# Mutations in a minibinder against Paenibacillus cytochrome c oxidase subunit II

The target is cytochrome c oxidase subunit II from Paenibacillus.

Target sequence: MKKRMFSLIAGALLLILAACTRESGQANNEEANKPVPEAETQLVVKAVNYEFDQKVYHLKAGVPVQITLDNEDGNHGLRIPELGVKLDQAQPSTVITPDKAGEYEMSCSIPCGPGHKAMKAQVIVE

Starting binder sequence: PYFFYHYFPFPGATPQIFAGADQYFDRHPRLRRRFMRRLERRPPRSEEDFERRFYDFMDDVEREAQ

Structure prediction before any mutation:
């Protein structure tokens, strides 16, 4: 910290410039702002009582995906905790970019009926 | 549409946490009454607690049907 931080801070103000970057920072954040989702892919997960429409879903590491919960029957949620995904009727869609390959569990995020506990699927990021 | 939310509003509760259970139990009022009795005796304190209590209740119902 000391090694560069404070001295650079003196100059860094100028790099506000850089600040322009932040200044306003958010101002020109295209991806976020014009969210083209930059979801290069989309995943629609359909839910019925009491299952998701696939047992296994595949995502690519580093590729933005828009995940959308589609409740076709019943009132379910969707969570993939290790990827930070939690959807319900109030927030039925999100865009994530999974960065770590692996296998992750998807499950229903809200109690929905007798099949709630077993309502699971696997998400493979590769 | 807000049955459990009206009776058990723990900190952080939202209607969506309960919406699936509301919809299911609207069609199963005897089971709703049983589940309500458990929750009245010990109100759920969190979303995770509500889900766990729901799991346990449904397991009991399933075993009784065996």
């Amino acid at each position: 910290m000391k090694k560069r931080m404070f001295s650079l801070i003196a100059g860094a103000l100028l790099l506000i410039l850089a600040a322009c970057t932040r200044e306003s920072g958010q101002a020109n954040n295209e991806e976020a702002n014009k969210p083209v989702p930059e979801a290069e892919t989309q995943l629609v997960v359909k839910a019925v009582n009491y299952e998701f429409d696939q047992k296994v879903y595949h995502l690519k590491a580093g590729v933005p995906v828009q995940i959308t919960l589609d409740n076709e029957d019943g009132n379910h949620g969707l969570r993939i905790p290790e990827l930070g995904v939690k959807l319900d009727q109030a927030q039925p869609s999100t865009v994530i970019t999974p960065d770590k390959a692996g296998e992750y569990e998807m499950s229903c995020s809200i109690p929905c009926g007798p099949g709630h506990k077993a309502m699971k699927a696997q998400v493979i990021v590769e | 549409p807000y049955f459990f939310y009206h009776y058990f509003p723990f900190p952080g509760a939202t209607p969506q946490i309960f919406a699936g259970a509301d919809q299911y139990f609207d069609r199963h009022p005897r089971l709703r009454r049983r589940f309500m009795r458990r929750l009245e005796r010990r109100p759920p304190r969190s979303e995770e607690d509500f889900e766990r209590r729901f799991y346990d209740f449904m397991d009991d119902v399933e075993r009784e049907a065996q």

All structures and binding outcomes described here are computed predictions, and none has been measured.

## Round 1: D59W

With D59W, predicted affinity falls sharply relative to the starting design, which remains the reference. D59, in binder helix 4, forms a salt bridge with target K117. Tryptophan replaces its carboxylate with a bulky neutral ring, and the variant cannot be placed reliably on the target. The charge pair probably matters, although the added bulk may also contribute.

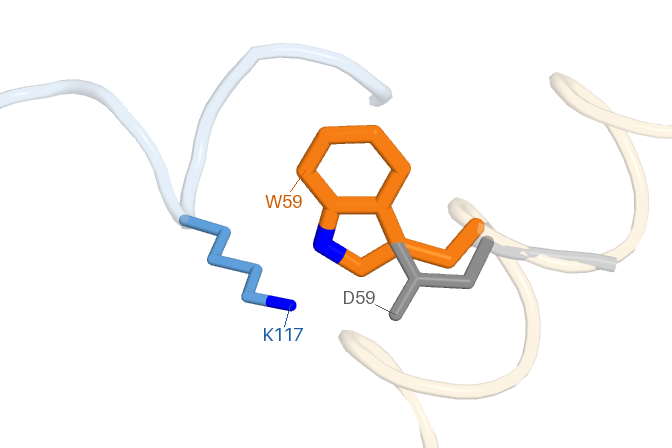
D59W laid onto the reference pose near target K117, with the old side chain gray, the new one orange and the target blue. Throughout, dashed lines are the polar contacts of just the one model drawn; the text follows the consensus of the predictions, so the two can differ.

## Round 2: A19S and A21T

A19S and A21T, both in binder helix 2, are together predicted to be damaging and are dropped. A19 only grazes target N75, whereas serine hydrogen-bonds to it. T21 retains alanine's backbone hydrogen bond to the backbone of target P111. These contacts do not explain the loss, though both new residues generally favor helices less than alanine does.

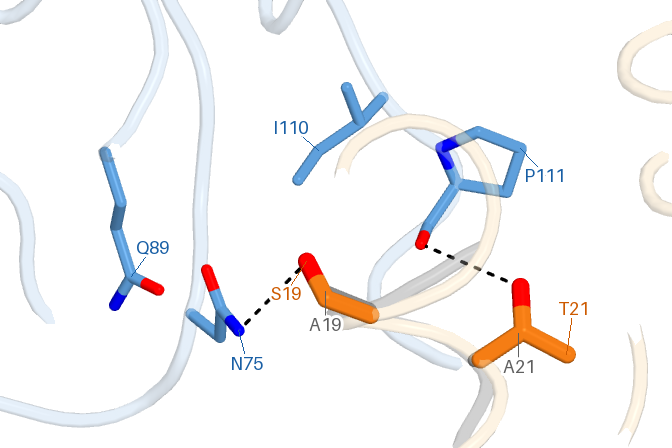
A19S and A21T with target N75, Q89, I110 and P111.

## Round 3: Q23T and E51D

Predicted affinity falls with Q23T and E51D, leaving the reference unchanged. In helix 2, T23 keeps glutamine's contact with target G74 and adds N75. In helix 4, E51 forms a salt bridge with target R79, hydrogen-bonds to H116 and lies against P111 and H116, but D51 retains only the P111 contact. Binder F54 gains a contact with target C112. Aspartate seems too short to reach glutamate's polar partners, although its effect is not isolated.

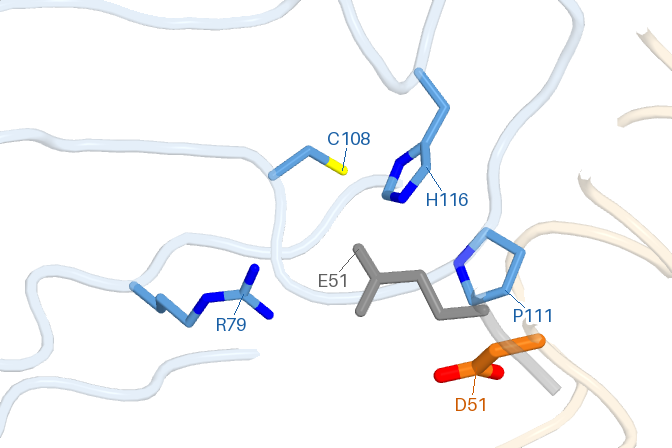
E51D with target R79, C108, P111 and H116.

## Round 4: E47I and F50M

Combining E47I and F50M in helix 4 lowers predicted affinity, and neither is kept. In the reference, E47 pairs with target K86 and F50 rests against target P111. The variant has no dependable binding geometry. Losing either the salt bridge or the aromatic face against proline could account for the decline.

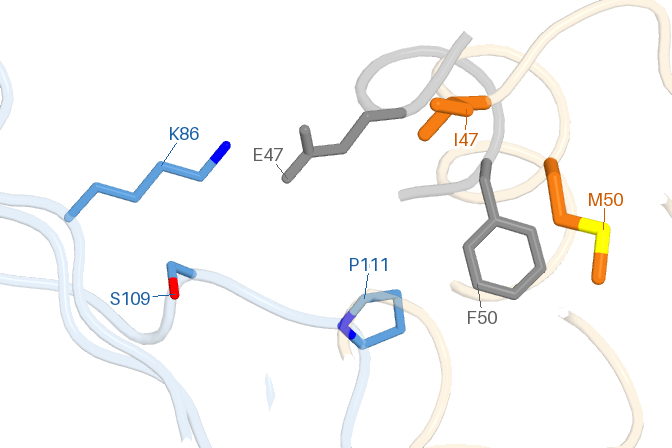
E47I and F50M with target K86, S109 and P111.

## Round 5: I17F

I17F, in helix 2, is predicted to be advantageous, and the variant becomes the reference. Isoleucine only brushes target I110 and P111, while phenylalanine packs against both. The longer aromatic side chain appears to close a gap over this hydrophobic stretch of target loop.

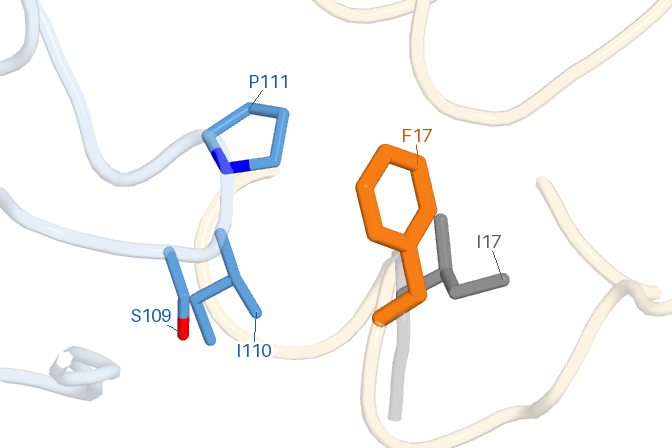
I17F with target S109, I110 and P111.

## Round 6: A19L and Q23I

Adding A19L and Q23I to helix 2 reduces predicted affinity, so both are discarded. L19 sits more closely against target N75 than alanine does. Q23 lightly touches target G74 and N75 in this reference, and I23 grazes only N75. Elsewhere, binder E47 loses its salt bridge to target K86, and binder F54 loses contact with target H116. The local gain may come at the cost of shifting helix 4.

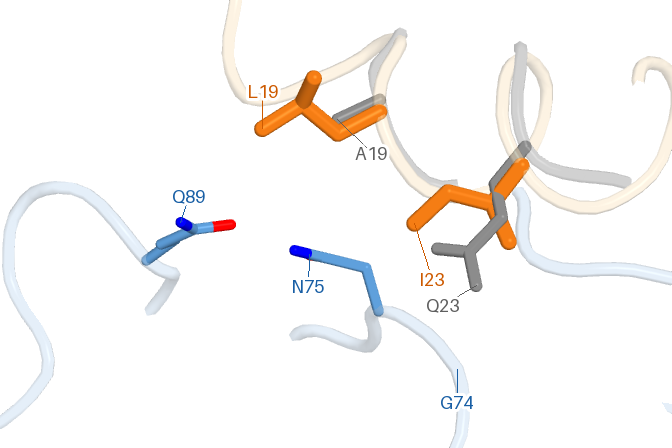
A19L and Q23I with target G74, N75 and Q89.

## Round 7: Q16L

Q16L is predicted to be strongly damaging and is not retained. From helix 2, Q16 contacts target A90, while leucine also reaches D88 and Q89. The broader contact does not account for the result. One possibility is that leucine covers these polar target residues without offering them a hydrogen-bonding partner.

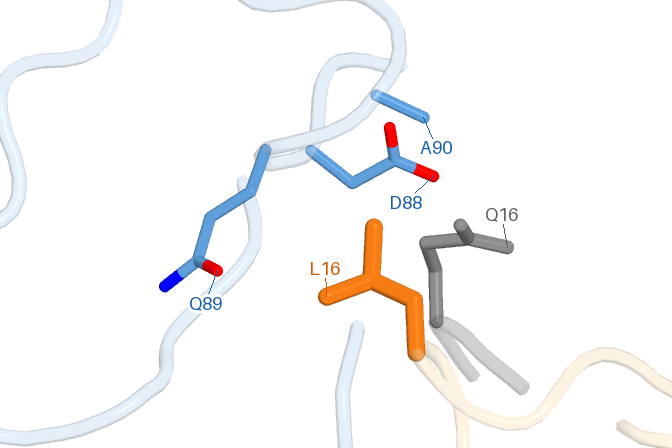
Q16L with target D88, Q89 and A90.

## Round 8: F17V

Predicted affinity falls steeply with F17V, and the reference keeps phenylalanine. Close packing against target I110 and P111 dwindles to a marginal touch. Together with round 5, this suggests that the β-branched valine and isoleucine lack the reach needed here, and that hydrophobicity alone is insufficient.

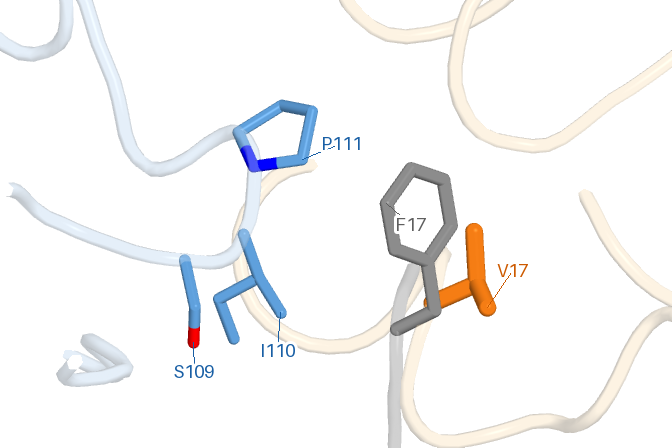
F17V with target S109, I110 and P111.

## Round 9: F50L and F54Y

The helix 4 pair F50L and F54Y causes a large fall in predicted affinity and is set aside. Both phenylalanines contact target P111 in the reference, and F54 also meets target G113 and H116. No reliable complex emerges for the variant. Leucine may cover the proline less well, or the tyrosine hydroxyl may not fit against the loop.

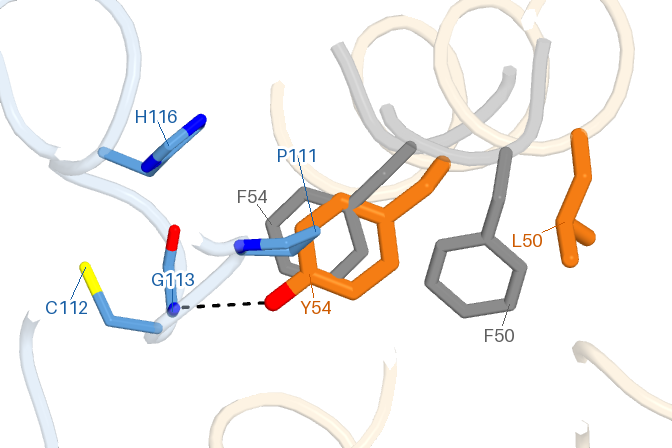
F50L and F54Y with target P111, C112, G113 and H116.

## Round 10: E51L and M58Q

E51L with M58Q is predicted to be highly damaging, and the reference stands. Leucine cannot reproduce the polar bonds from binder E51 to target R79 and H116. Farther along helix 4, glutamine introduces an amide where methionine covers target G113 and P114. The variant's placement is uncertain, and either change could be responsible.

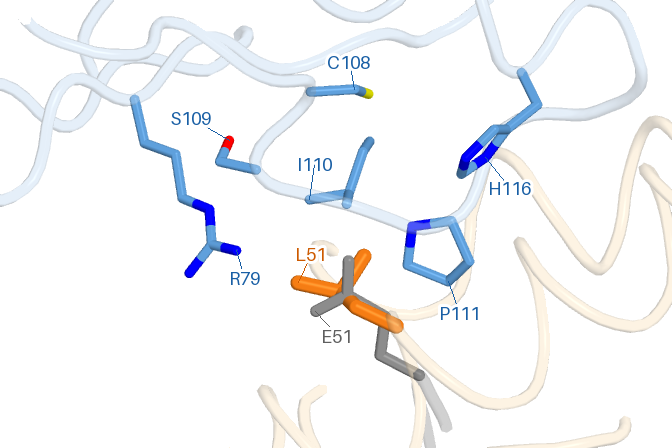
E51L with target R79, C108, S109, I110, P111 and H116.

## Round 11: E51Q and F54H

When E51Q and F54H are combined, predicted affinity falls sharply, and both are rejected. Glutamine preserves the length of binder E51 but lacks the charge that pairs with target R79. Histidine offers a smaller, more polar ring where binder F54 meets target P111, G113 and H116. Similar shape apparently does not suffice for this pair, though there is no trustworthy bound model to show why.

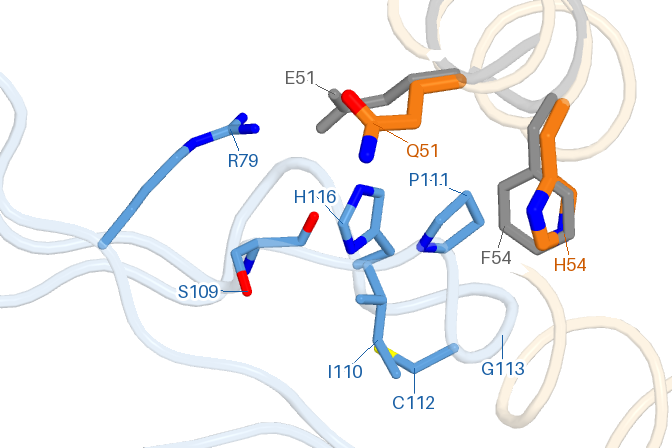
E51Q and F54H laid onto the reference pose, with target R79, S109, I110, P111, C112, G113 and H116.

## Round 12: Q16E and F54Y

Q16E together with F54Y is predicted to be severely damaging, so neither carries forward. Glutamate adds charge where binder Q16 touches target A90, and tyrosine adds a hydroxyl to the ring facing target P111, G113 and H116. The binding mode is unresolved, as in round 9. The shared F54Y is a plausible cause, but it is not tested alone.

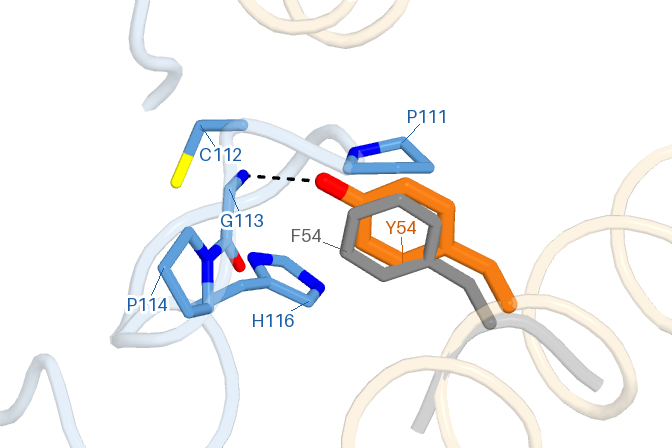
F54Y with target P111, C112, G113, P114 and H116.

## Round 13: F54P and Y55Q

F54P and Y55Q leave predicted affinity far below that of the reference, which is retained. They remove the binder's F54 ring from the target loop around G113 and its Y55 ring from target H116 and K117. The variant does not dock convincingly. Proline lacks a backbone amide hydrogen, so it may also disrupt helix 4.

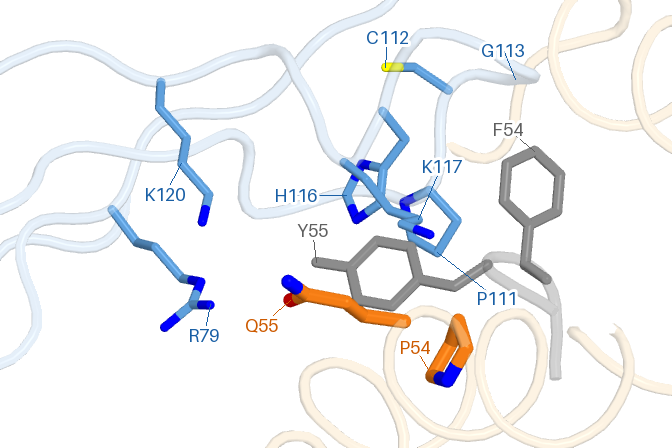
F54P and Y55Q with target R79, P111, C112, G113, H116, K117 and K120.

## Round 14: Q23E and M58W

With Q23E and M58W, predicted affinity rises sharply, and both join I17F in the reference. Where Q23 only skims target G74 and N75, E23 packs against G74 and hydrogen-bonds to the N75 backbone. W58 covers target G113 and P114, as methionine does, and its broad ring may better suit this glycine-proline surface. The gain comes despite lost contacts between binder F17 and target I110 and between binder E51 and target P111. It cannot be assigned to either mutation alone.

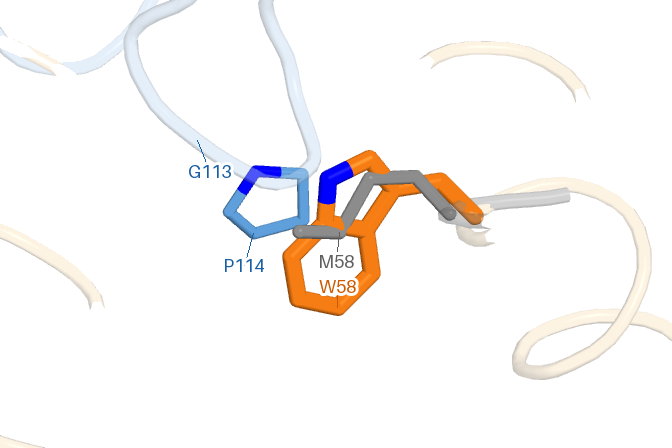
M58W with target G113 and P114.

## Round 15: R53Q and Y55D

R53Q and Y55D, both in helix 4, are predicted to be advantageous and enter the reference. Neither arginine nor glutamine at position 53 contacts the target consistently. Y55 lies against target H116 and K117, whereas D55 touches only K117, so packing does not explain the rise. Both mutations make the binder more negative, which may suit a site bearing R79, K86 and K117, although D55 shows no salt bridge.

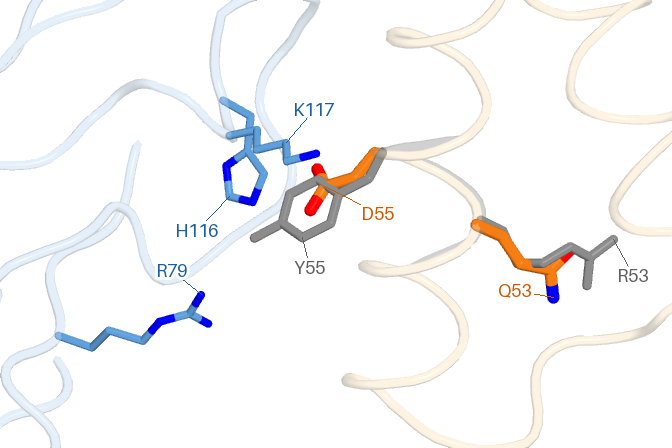
R53Q and Y55D with target R79, H116 and K117.

## Round 16: Q16E and A21V

Predicted affinity falls with Q16E and A21V in helix 2, and neither is adopted. E16 keeps the contact with target A90 and adds Q89. V21 preserves the backbone hydrogen bond to target P111 and also packs against it, while binder A19 gains contact with target N75. The added contacts leave the decline unexplained. Repulsion between binder E16 and target D88, or valine's weak helix preference, could contribute.

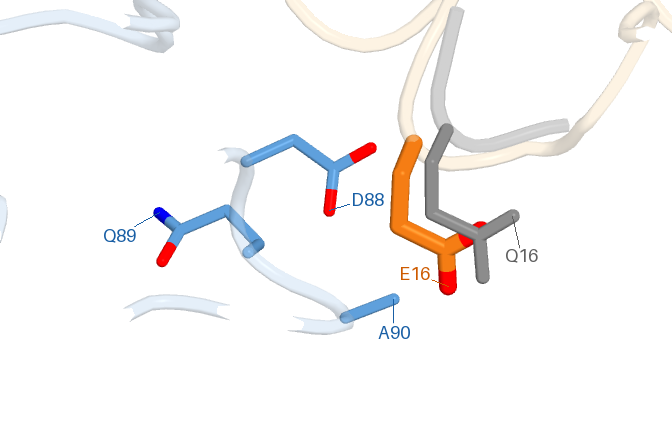
Q16E with target D88, Q89 and A90.

## The resulting design and the target's preferences

The best design is that of round 15, carrying I17F, Q23E, R53Q, Y55D and M58W. Its predicted affinity is far above that of the starting binder, and its interface is modelled with confidence.

Final binder sequence: PYFFYHYFPFPGATPQFFAGADEYFDRHPRLRRRFMRRLERRPPRSEEDFERQFDDFWDDVEREAQ

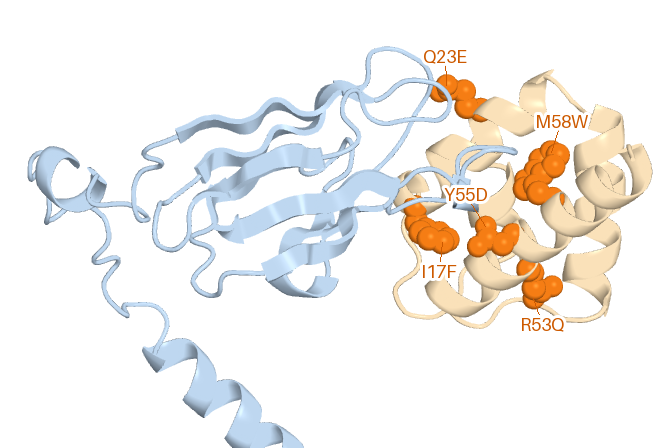
The whole final complex, with the target pale blue, the binder pale orange and side chains that differ from the start as orange spheres.

The predictions favor aromatic coverage of the target loop from P111 to P114. Binder F17, F50 and F54 gather around P111, while binder Y24 and W58 cover G113 and P114. The evidence is clearest at position 17, where phenylalanine outperforms both isoleucine and valine. Binder A21 adds a backbone hydrogen bond to the same loop.

Around this core, the predictions favor acidic side chains: binder E47, E51 and D59 pair with target K86, R79 and K117, respectively. Position 51 appears to need both the length and the charge of glutamate. Binder E23 with W58, and Q53 with D55, are supported only as pairs. Glutamine remains preferred at position 16, and alanine at 19 and 21.

The predictions argue against leucine at binder position 16, valine at 17 and tryptophan at 59. Paired mutations also caution against removing the acids at 47 and 51, replacing F50, or putting a polar ring or proline at 54. Extra contact near target N75 or Q89 does not by itself signal higher predicted affinity.